Q: What is the target?

A: It is a WGR domain-containing protein from Gammaproteobacteria, possibly just one domain of it. The binding site combines a stretch of strand with nearby loops.

Q: Here is the target sequence: MLSTWTKIEPTRNCYRFYAISLADDLFNAYVVSCAWGRIGAKKFRRKVVVFNSLEEAMTKIKYEESLRLKHQYQPA

And here is the starting antibody Fv: VH: QVQLQESGPGLVAPSQSLSITCTVSGFSEGSYAMNWVRQPPGKGLEWLGMIRSDGKTAYNSALKSRLSISKDNSKSQVFLKMNSLHTDDTARYYCARTNQTLEMYWGQGTTLTVSS VL: DIVLTQSPASLSASVGETVTITCRASGNINGYLAWYQQKQGKSPQLLVYSANNLADGVPSRFSGSGSGTQYSLKINSLQPEDFGSYYCQHLFGSPWTFGGGTKLEIK

The predicted pose of the binder on its target:
């Protein structure tokens, strides 16, 4: 599952992306990965949050998506 | 602030069993797993295993037949048990807490000497 | 099991120098890589988590990078307190193995 967001405001030199993904690890845990940075750059930031249940992971994903909308990102 | 304190027997004879306790104190939010790690004198770190907050365990593949990790949430304690001790099990044993962002924070460790 | 190979095993450097320690994984660990500092007689302390996130309180002269199977810890402008041992650890699947360590000594 992959959820991608962009914020592009050329007059402010703002070219940002934010990507949210969900994966299992080998321990049968649910890992929500968030990656963000400047579009086209080689380096970006990434953090993960690990959950024991899918329900908790999906709640985190929905929260992160709501923050993107609040901060004027658009679905990509 | 989370604090981790290991306690164990210090000295044990070969072939006996080890039991080490990790006592967790302070406010603990977002915990994912409690780990056991050992370090023989002058050597590197060796992950022994963990217990997840939901009770599921995982162990070092080479040692799993001798290891058992358990917890008592009412006492905020995590236990390491190891059977059939050898002299090369002499090491400093650490408990460590991994939070949900996979940050691991360590106790001070306790020394186990396995000697006749 | 994924094996982590740290390079170099030991390193001599002077205060003010910049050093890089590498950690190579035998399989893809998807950025689930941490770096620790251990001073003699002390517990390991977290420096970097998830490949490139600096732990709270760690000086900005430390940085982590890498992806897939290749990871690095960089220390800019070495300070006297930076000398000690450094370990990488992966947290991808089981077991959560450590690299063999790198001893950083004053030249």
């Amino acid at each position: 599952m992959l959820s991608t967001w962009t914020k592009i405001e050329p007059t402010r030199n703002c070219y940002r992306f934010y990507a949210i993904s969900l994966a299992d690890d080998l321990f049968n845990a649910y890992v929500v990965s968030c990656a963000w940075g400047r579009i086209g750059a080689k380096k970006f930031r990434r953090k993960v949050v690990v959950f024991n249940s899918l329900e908790e992971a999906m709640t985190k994903i929905k929260y992160e998506e709501s923050l993107r909308l609040k901060h004027q990102y658009q679905p990509a | 602030q989370v604090q981790l304190q290991e306690s164990g027997p210090g000295l044990v004879a070969p072939s006996q069993s080890l039991s080490i306790t990790c006592t967790v104190s302070g406010f603990s939010e977002g915990s994912y797993a409690m780990n056991w790690v050992r370090q023989p004198p002058g050597k590197g770190l060796e992950w022994l295993g963990m217990i997840r907050s939901d009770g599921k365990t995982a162990y070092n593949s080479a040692l799993k037949s001798r290891l058992s990790i358990s917890k008592d949430n009412s006492k905020s304690q995590v236990f390491l048990k190891m059977n059939s001790l050898h002299t090369d099990d002499t090491a400093r044993y650490y408990c460590a807490r991994t939070n949900q962002t996979l940050e691991m924070y360590w106790g001070q460790g306790t020394t186990l000497t396995v000697s006749s | 099991d994924i094996v982590l190979t740290q390079s170099p095993a030991s390193l001599s450097a002077s205060v003010g120098e910049t050093v890089t320690i590498t950690c190579r994984a035998s399989g893809n660990i998807n950025g689930y890589l941490a770096w620790y500092q251990q001073k003699q007689g002390k517990s390991p302390q977290l420096l970097v988590y998830s490949a490139n996130n600096l732990a709270d309180g760690v000086p900005s002269r430390f940085s982590g990078s890498g992806s897939g199977t290749q990871y690095s810890l960089k220390i800019n402008s070495l300070q006297p307190e930076d000398f000690g041992s450094y370990y990488c650890q992966h947290l991808f699947g089981s077991p959560w193995t450590f690299g063999g360590g790198t001893k950083l000594e004053i030249k």

Where do they meet?

A: The antibody lies against the target's strand from Arg45 to Phe51, the adjoining Asn52, and a loop around Phe27. Numbering is sequential along each chain, without an antibody numbering scheme. All structures and binding effects here are computed, and none is measured. Each variant is compared with the parent, the best design so far.

Q: Do heavy-chain R52L and L102S, with light-chain Y49F, make the binder stickier?

A: No, it is predicted to be far less sticky, with no reliable pose. In the parent, heavy-chain Arg52 hydrogen-bonds to the target's Phe27 backbone and Asn52, while Leu102 rests against target Val48 and Val50. Leucine cannot make those bonds, and serine offers little nonpolar surface. Light-chain Tyr49 only grazes target Lys47, but the three effects cannot be separated.

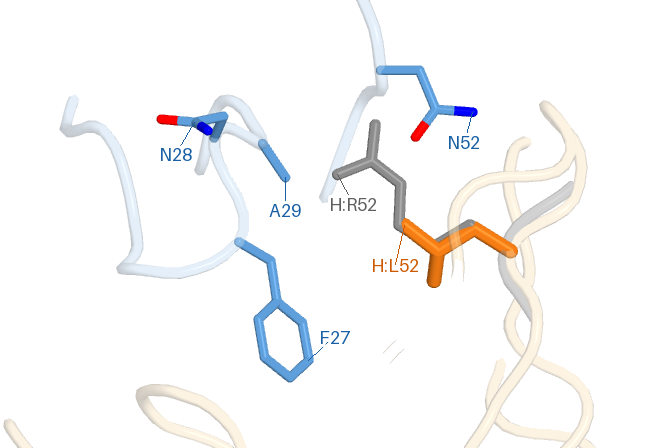
Heavy-chain R52L is overlaid on the parent's pose near target Phe27 and Asn52, with the old side chain gray, the new one orange and target residues blue. Here and below, any dashes link polar atoms that lie close in one sampled model; the text follows the consensus of the predictions, so the two can differ.

Q: Do heavy-chain S53G and light-chain Y32F and S94E make a better binder?

A: No, a much worse one is predicted, and its placement is uncertain. Heavy-chain Ser53 loses the hydroxyl that bonds to target Asn52. Light-chain Tyr32, against target Val48, also loses a hydroxyl, and Glu94 puts a charge where serine meets target Phe27. Any of these could contribute.

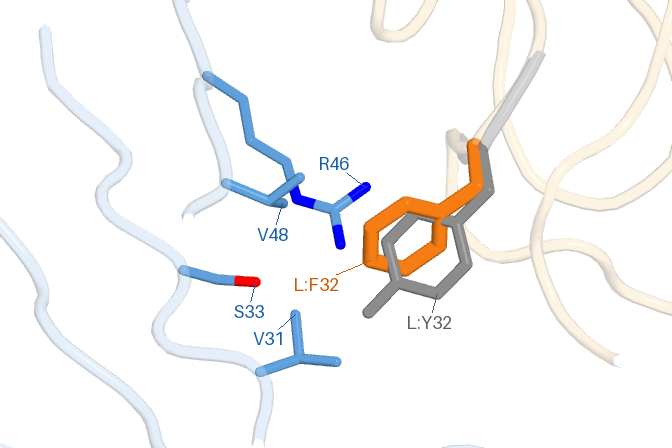
Light-chain Y32F is overlaid on the parent's pose near target Arg46 and Val48.

Q: Tell me what heavy-chain Q100F does to affinity.

A: It sharply lowers predicted affinity, leaving no dependable pose. Gln100, in CDR-H3, holds target Val50 both backbone to backbone and through a side-chain hydrogen bond to the Val50 backbone. Phenylalanine lacks the amide, which probably matters against the polar edge of a strand.

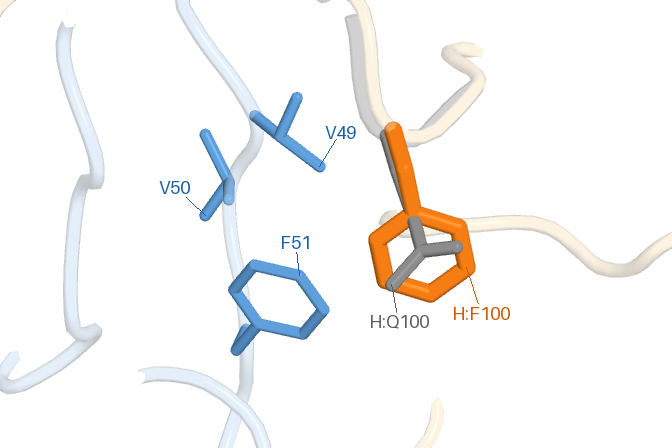
Heavy-chain Q100F is overlaid on the parent's pose beside target Val49, Val50 and Phe51.

Q: Are heavy-chain D54L and light-chain Y32E and N53W likely to hurt the interaction?

A: Yes, they are expected to hurt it badly, and no convincing pose emerges. Light-chain Asn53 hydrogen-bonds to target Arg45 and the Arg46 backbone and lies against Lys47, an arrangement bulky tryptophan is unlikely to preserve. The other edits put a charge by target Val48 and a hydrophobic group by target Asn52, both plausible mismatches.

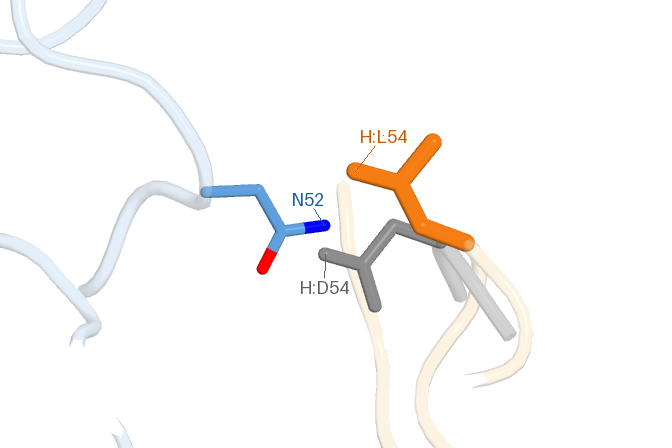
Heavy-chain D54L is overlaid on the parent's pose beside target Asn52.

Q: Does light-chain G31D make the binder stickier?

A: No, it is predicted to be about equally sticky, so the parent stays. Gly31 in CDR-L1 hardly reaches target Arg46, whereas aspartate forms a salt bridge with it. The cost of taking water away from both charges may cancel the gain.

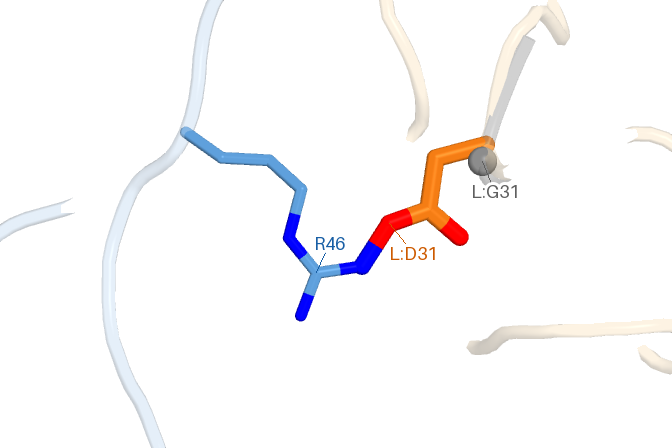
Light-chain G31D is shown beside target Arg46.

Q: Does light-chain S94G make a better binder?

A: Yes, it is predicted to, and this variant becomes the parent. Ser94 in CDR-L3 sits against target Phe27, while glycine only brushes it. Less contact does not explain the gain, though glycine may let the loop settle more comfortably around the ring.

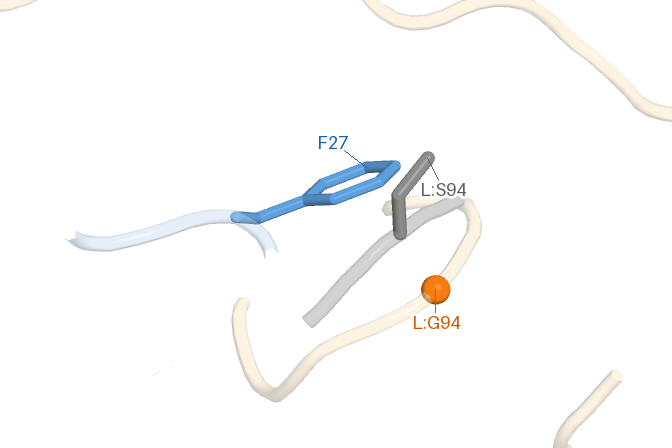
Light-chain S94G is shown beside target Phe27.

Q: What do heavy-chain Y32I and R52Y, with light-chain N30D, do to affinity?

A: They lower it greatly in the prediction, with no trustworthy pose. Heavy-chain Tyr32 loses the ring that covers target Val50, and Arg52 loses the group that bonds to the target's Phe27 backbone. Light-chain Asn30 binds target Arg46 through its backbone, which aspartate could in principle still do. No single cause is isolated.

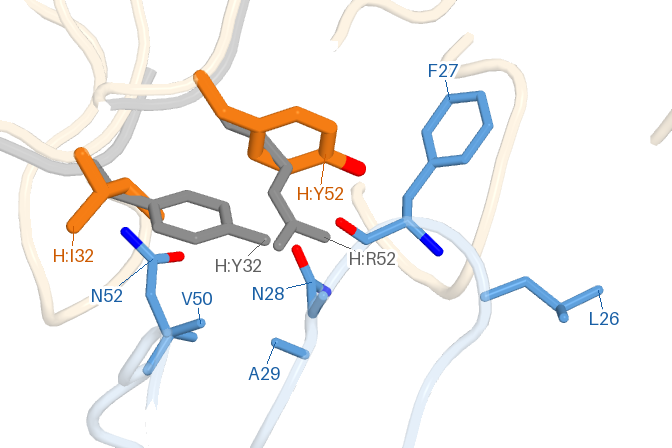
Heavy-chain Y32I and R52Y are overlaid on the parent's pose near target Phe27, Val50 and Asn52.

Q: Are heavy-chain S53T and light-chain F92S and G93I likely to hurt?

A: Yes, the predicted interaction is far weaker. Heavy-chain Thr53 keeps the bond to target Asn52. Light-chain Ser92 touches the target loop only lightly, like the phenylalanine before it, while Ile93 presses against target Asp25. Heavy-chain Arg52 shifts its bond from the target's Phe27 backbone to Leu26, and heavy-chain Tyr32 leaves target Val50. New hydrogen bonds appear elsewhere, but apparently do not repay the rearrangement.

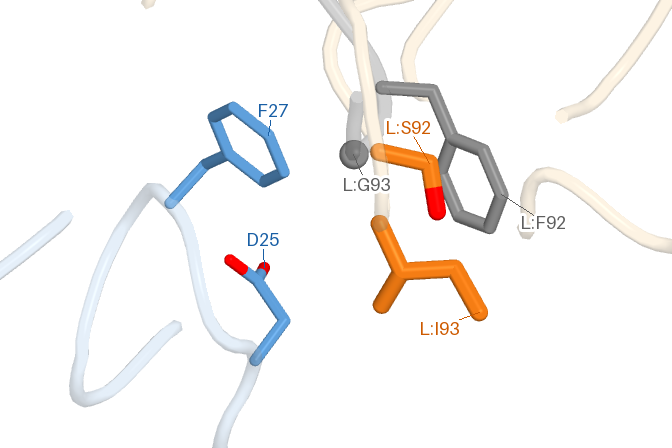
Light-chain G93I and F92S are shown near target Asp25 and Phe27.

Q: Does heavy-chain Q100M make the binder stickier?

A: No, it is modelled as far less sticky. Methionine keeps the backbone pairing with target Val50 and adds contact with Val49 and Phe51, but loses the side-chain hydrogen bond. Since it is close to glutamine in size, this points to the amide as the important feature.

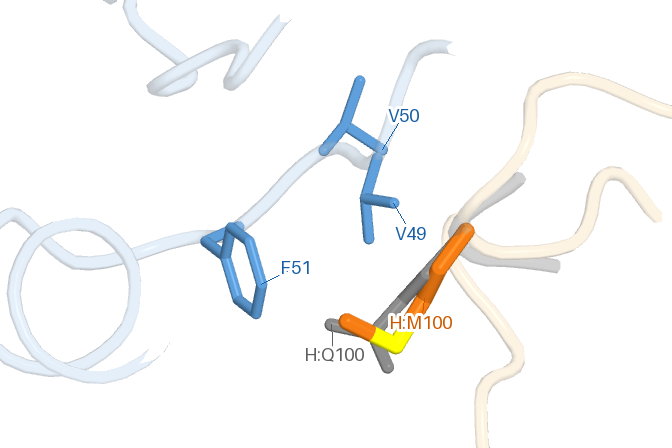
Heavy-chain Q100M is shown beside target Val49, Val50 and Phe51.

Q: Do heavy-chain Q100G and light-chain G31D and F92L make a better binder?

A: No, the prediction is a much worse one, without a settled pose. G31D alone was neutral earlier, and light-chain Phe92 only skims target Asp25. Losing the Gln100 side-chain bond to target Val50 is the likeliest cause, though it is not isolated here.

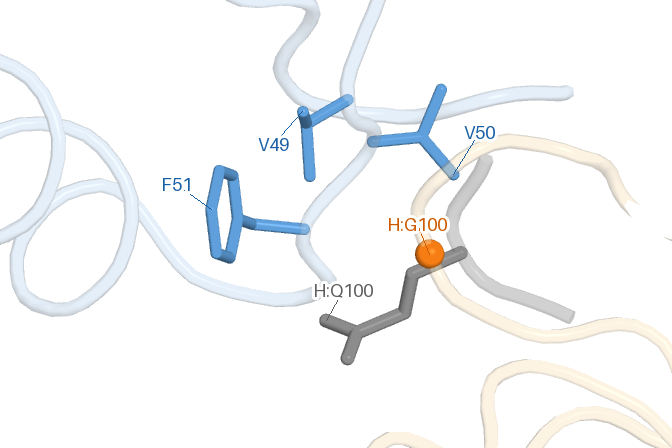
Heavy-chain Q100G is shown near target Val49, Val50 and Phe51.

Q: Tell me what heavy-chain S53G alone does to affinity.

A: It lowers predicted affinity. Ser53 in CDR-H2 hydrogen-bonds to target Asn52, which glycine scarcely touches. Heavy-chain Tyr32 gains contact with that asparagine and Arg52 with target Ala29, but these seem poor substitutes for the hydroxyl.

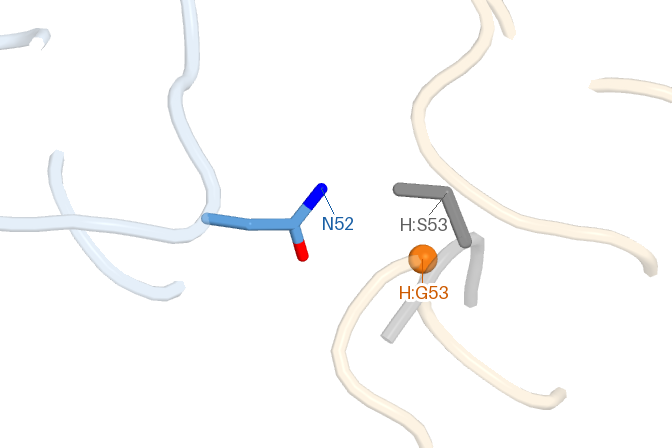
Heavy-chain S53G is shown beside target Asn52.

Q: Is light-chain S50T likely to hurt the interaction?

A: No, it is predicted to help, and it is carried forward. Ser50 in CDR-L2 grazes target Val48, and threonine lightly touches Arg46 too. Light-chain Tyr32 also gains contact with target Leu26. The added methyl group may improve the fit against the strand.

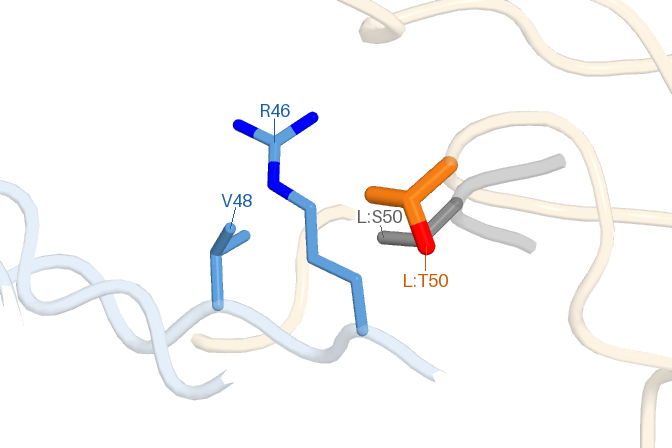
Light-chain S50T is shown beside target Arg46 and Val48.

Q: Do heavy-chain Y32W and light-chain Y32L and T50I make the binder stickier?

A: Yes, it is predicted to be stickier, and all three enter the parent. Heavy-chain Trp32 gives up tyrosine's bond to the target's Leu26 backbone, but covers Leu26, Ala29 and Val50 and hydrogen-bonds to Asn52. Light-chain Leu32 withdraws from target Leu26 and Val48, while Ile50 fits against Arg46 and Val48 more closely than threonine. Better nonpolar coverage plausibly helps, with the credit shared.

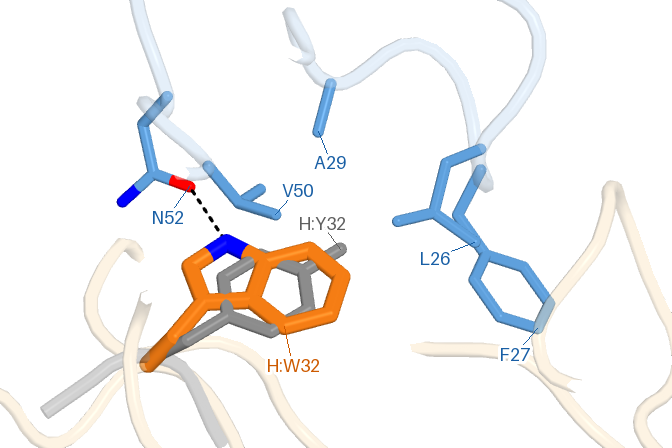
Heavy-chain Y32W is shown among target Leu26, Ala29, Val50 and Asn52.

Q: Do heavy-chain R52S and D54N, with light-chain G31A, make a better binder?

A: No, a worse one is predicted. Heavy-chain Ser52 makes no lasting contact, forfeiting arginine's bonds to the target's Phe27 backbone and Asn52. Heavy-chain Asn54 still meets target Asn52, and light-chain Ala31 gains contact with target Arg46. The gap left at heavy-chain position 52 is a likely cause.

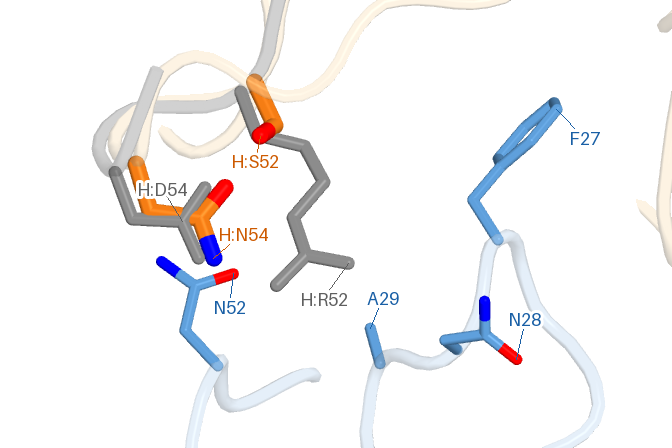
Heavy-chain R52S and D54N are shown near target Phe27 and Asn52.

Q: What does heavy-chain D54S do to affinity?

A: It lowers the computed affinity. Asp54 lies against target Asn52, which serine hardly reaches. Heavy-chain Trp32 and Arg52 lose their bonds to that asparagine, and Trp32 leaves target Val50, although heavy-chain Ser31 picks up contacts there. Aspartate may help organize its neighbors.

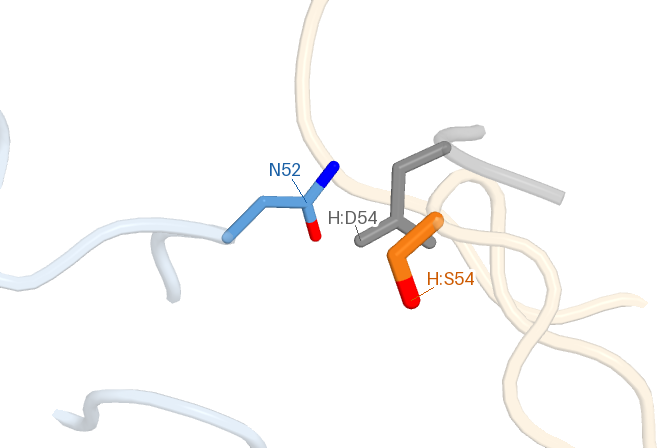
Heavy-chain D54S is shown beside target Asn52.

Q: Are heavy-chain R52Y and Q100V, with light-chain G94D, likely to hurt?

A: Yes, severe harm is predicted, with no credible pose. Valine cannot make the Gln100 side-chain bond to target Val50, in line with the earlier replacements. The variant also removes arginine's bonding group and puts a charge near target Phe27, so the blame may be shared.

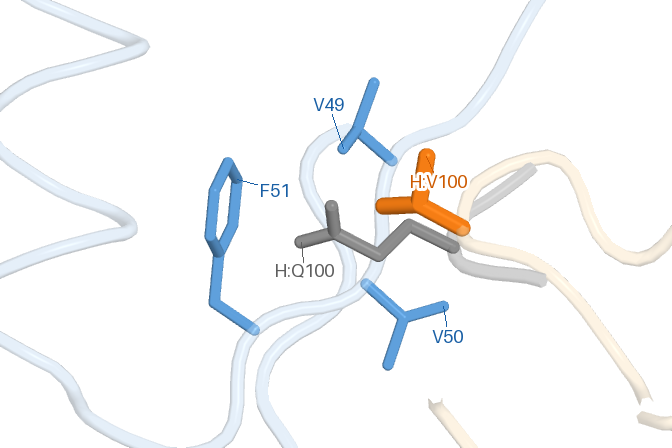
Heavy-chain Q100V is overlaid on the parent's pose beside target Val49, Val50 and Phe51.

Q: Do heavy-chain D54Y and light-chain I50L and G93Q make the binder stickier?

A: No, it is predicted to be far less sticky, and its position is unresolved. Tyrosine adds bulk by target Asn52, and leucine changes the shape resting on target Arg46 and Val48. Light-chain Gly93 pairs backbones with target Asp25, which glutamine might disturb. Which edit matters most is unclear.

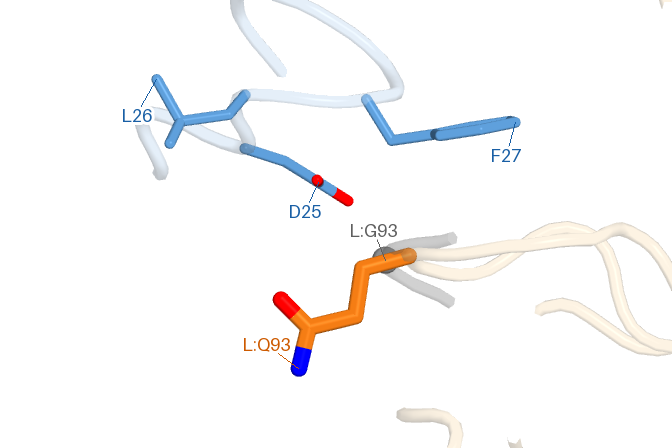
Light-chain G93Q is shown near target Asp25, Leu26 and Phe27.

Q: Do heavy-chain R52F and T101Q, with light-chain G93E, make a better binder?

A: Yes, they are predicted to, and all three are kept. Heavy-chain Phe52 trades arginine's hydrogen bonds for contact with target Phe27, while heavy-chain Lys56 regains a bond to that residue's backbone. Light-chain Glu93 exchanges the Asp25 pairing for contact with Phe27 and a bond to its backbone. Heavy-chain Gln101 brushes target Val49 as well as Val48. Heavy-chain Trp47, Asp54 and Ala58 lose contacts, but the new arrangement around Phe27 seems to outweigh that, with no edit singled out.

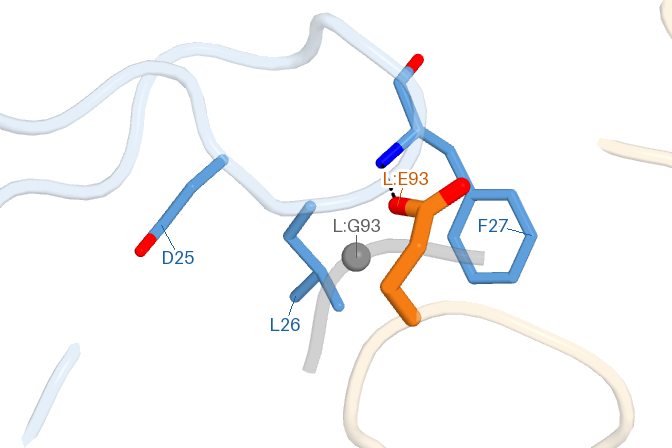
Light-chain G93E is shown near target Asp25, Leu26 and Phe27.

Q: Which design is best overall?

A: This latest parent, with a confidently modelled interface and far better predicted binding than the start. It carries heavy-chain Y32W, R52F and T101Q, and light-chain Y32L, S50I, G93E and S94G.

Its sequence is: VH: QVQLQESGPGLVAPSQSLSITCTVSGFSEGSWAMNWVRQPPGKGLEWLGMIFSDGKTAYNSALKSRLSISKDNSKSQVFLKMNSLHTDDTARYYCARTNQQLEMYWGQGTTLTVSS VL: DIVLTQSPASLSASVGETVTITCRASGNINGLLAWYQQKQGKSPQLLVYIANNLADGVPSRFSGSGSGTQYSLKINSLQPEDFGSYYCQHLFEGPWTFGGGTKLEIK

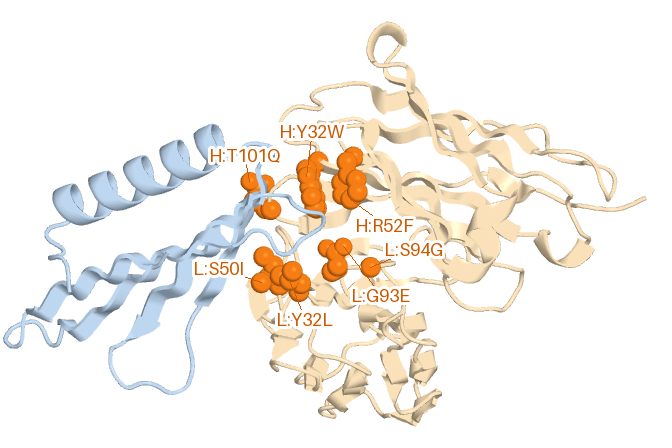
The final complex shows the target in pale blue and the binder in pale orange, with side chains that differ from the start as orange spheres.

Q: What does this target want from a binder?

A: The predictions favor hydrogen bonds along its strand, with nonpolar cover nearby. The clearest preferences are heavy-chain Gln100, bonding to the target's Val50 backbone, and heavy-chain Ser53 and Asp54, near target Asn52. Heavy-chain Trp32 and Leu102 and light-chain Ile50 cover the patch of target Leu26, Val48 and Val50, while light-chain Asn30 and Asn53 bond around target Arg45 and Arg46.

Target Phe27 is best served by a hydrophobic surround, from heavy-chain Met50 and Phe52 and light-chain Trp96, with heavy-chain Lys56 and light-chain Glu93 bonding to its backbone and glycine at light-chain 94. Several of these preferences rest on combined edits or unchanged contacts and are less certain.

The predictions argue against replacing heavy-chain Gln100 with a nonpolar residue, trimming heavy-chain Ser53 or Asp54, or counting on an added salt bridge to target Arg46 to improve binding.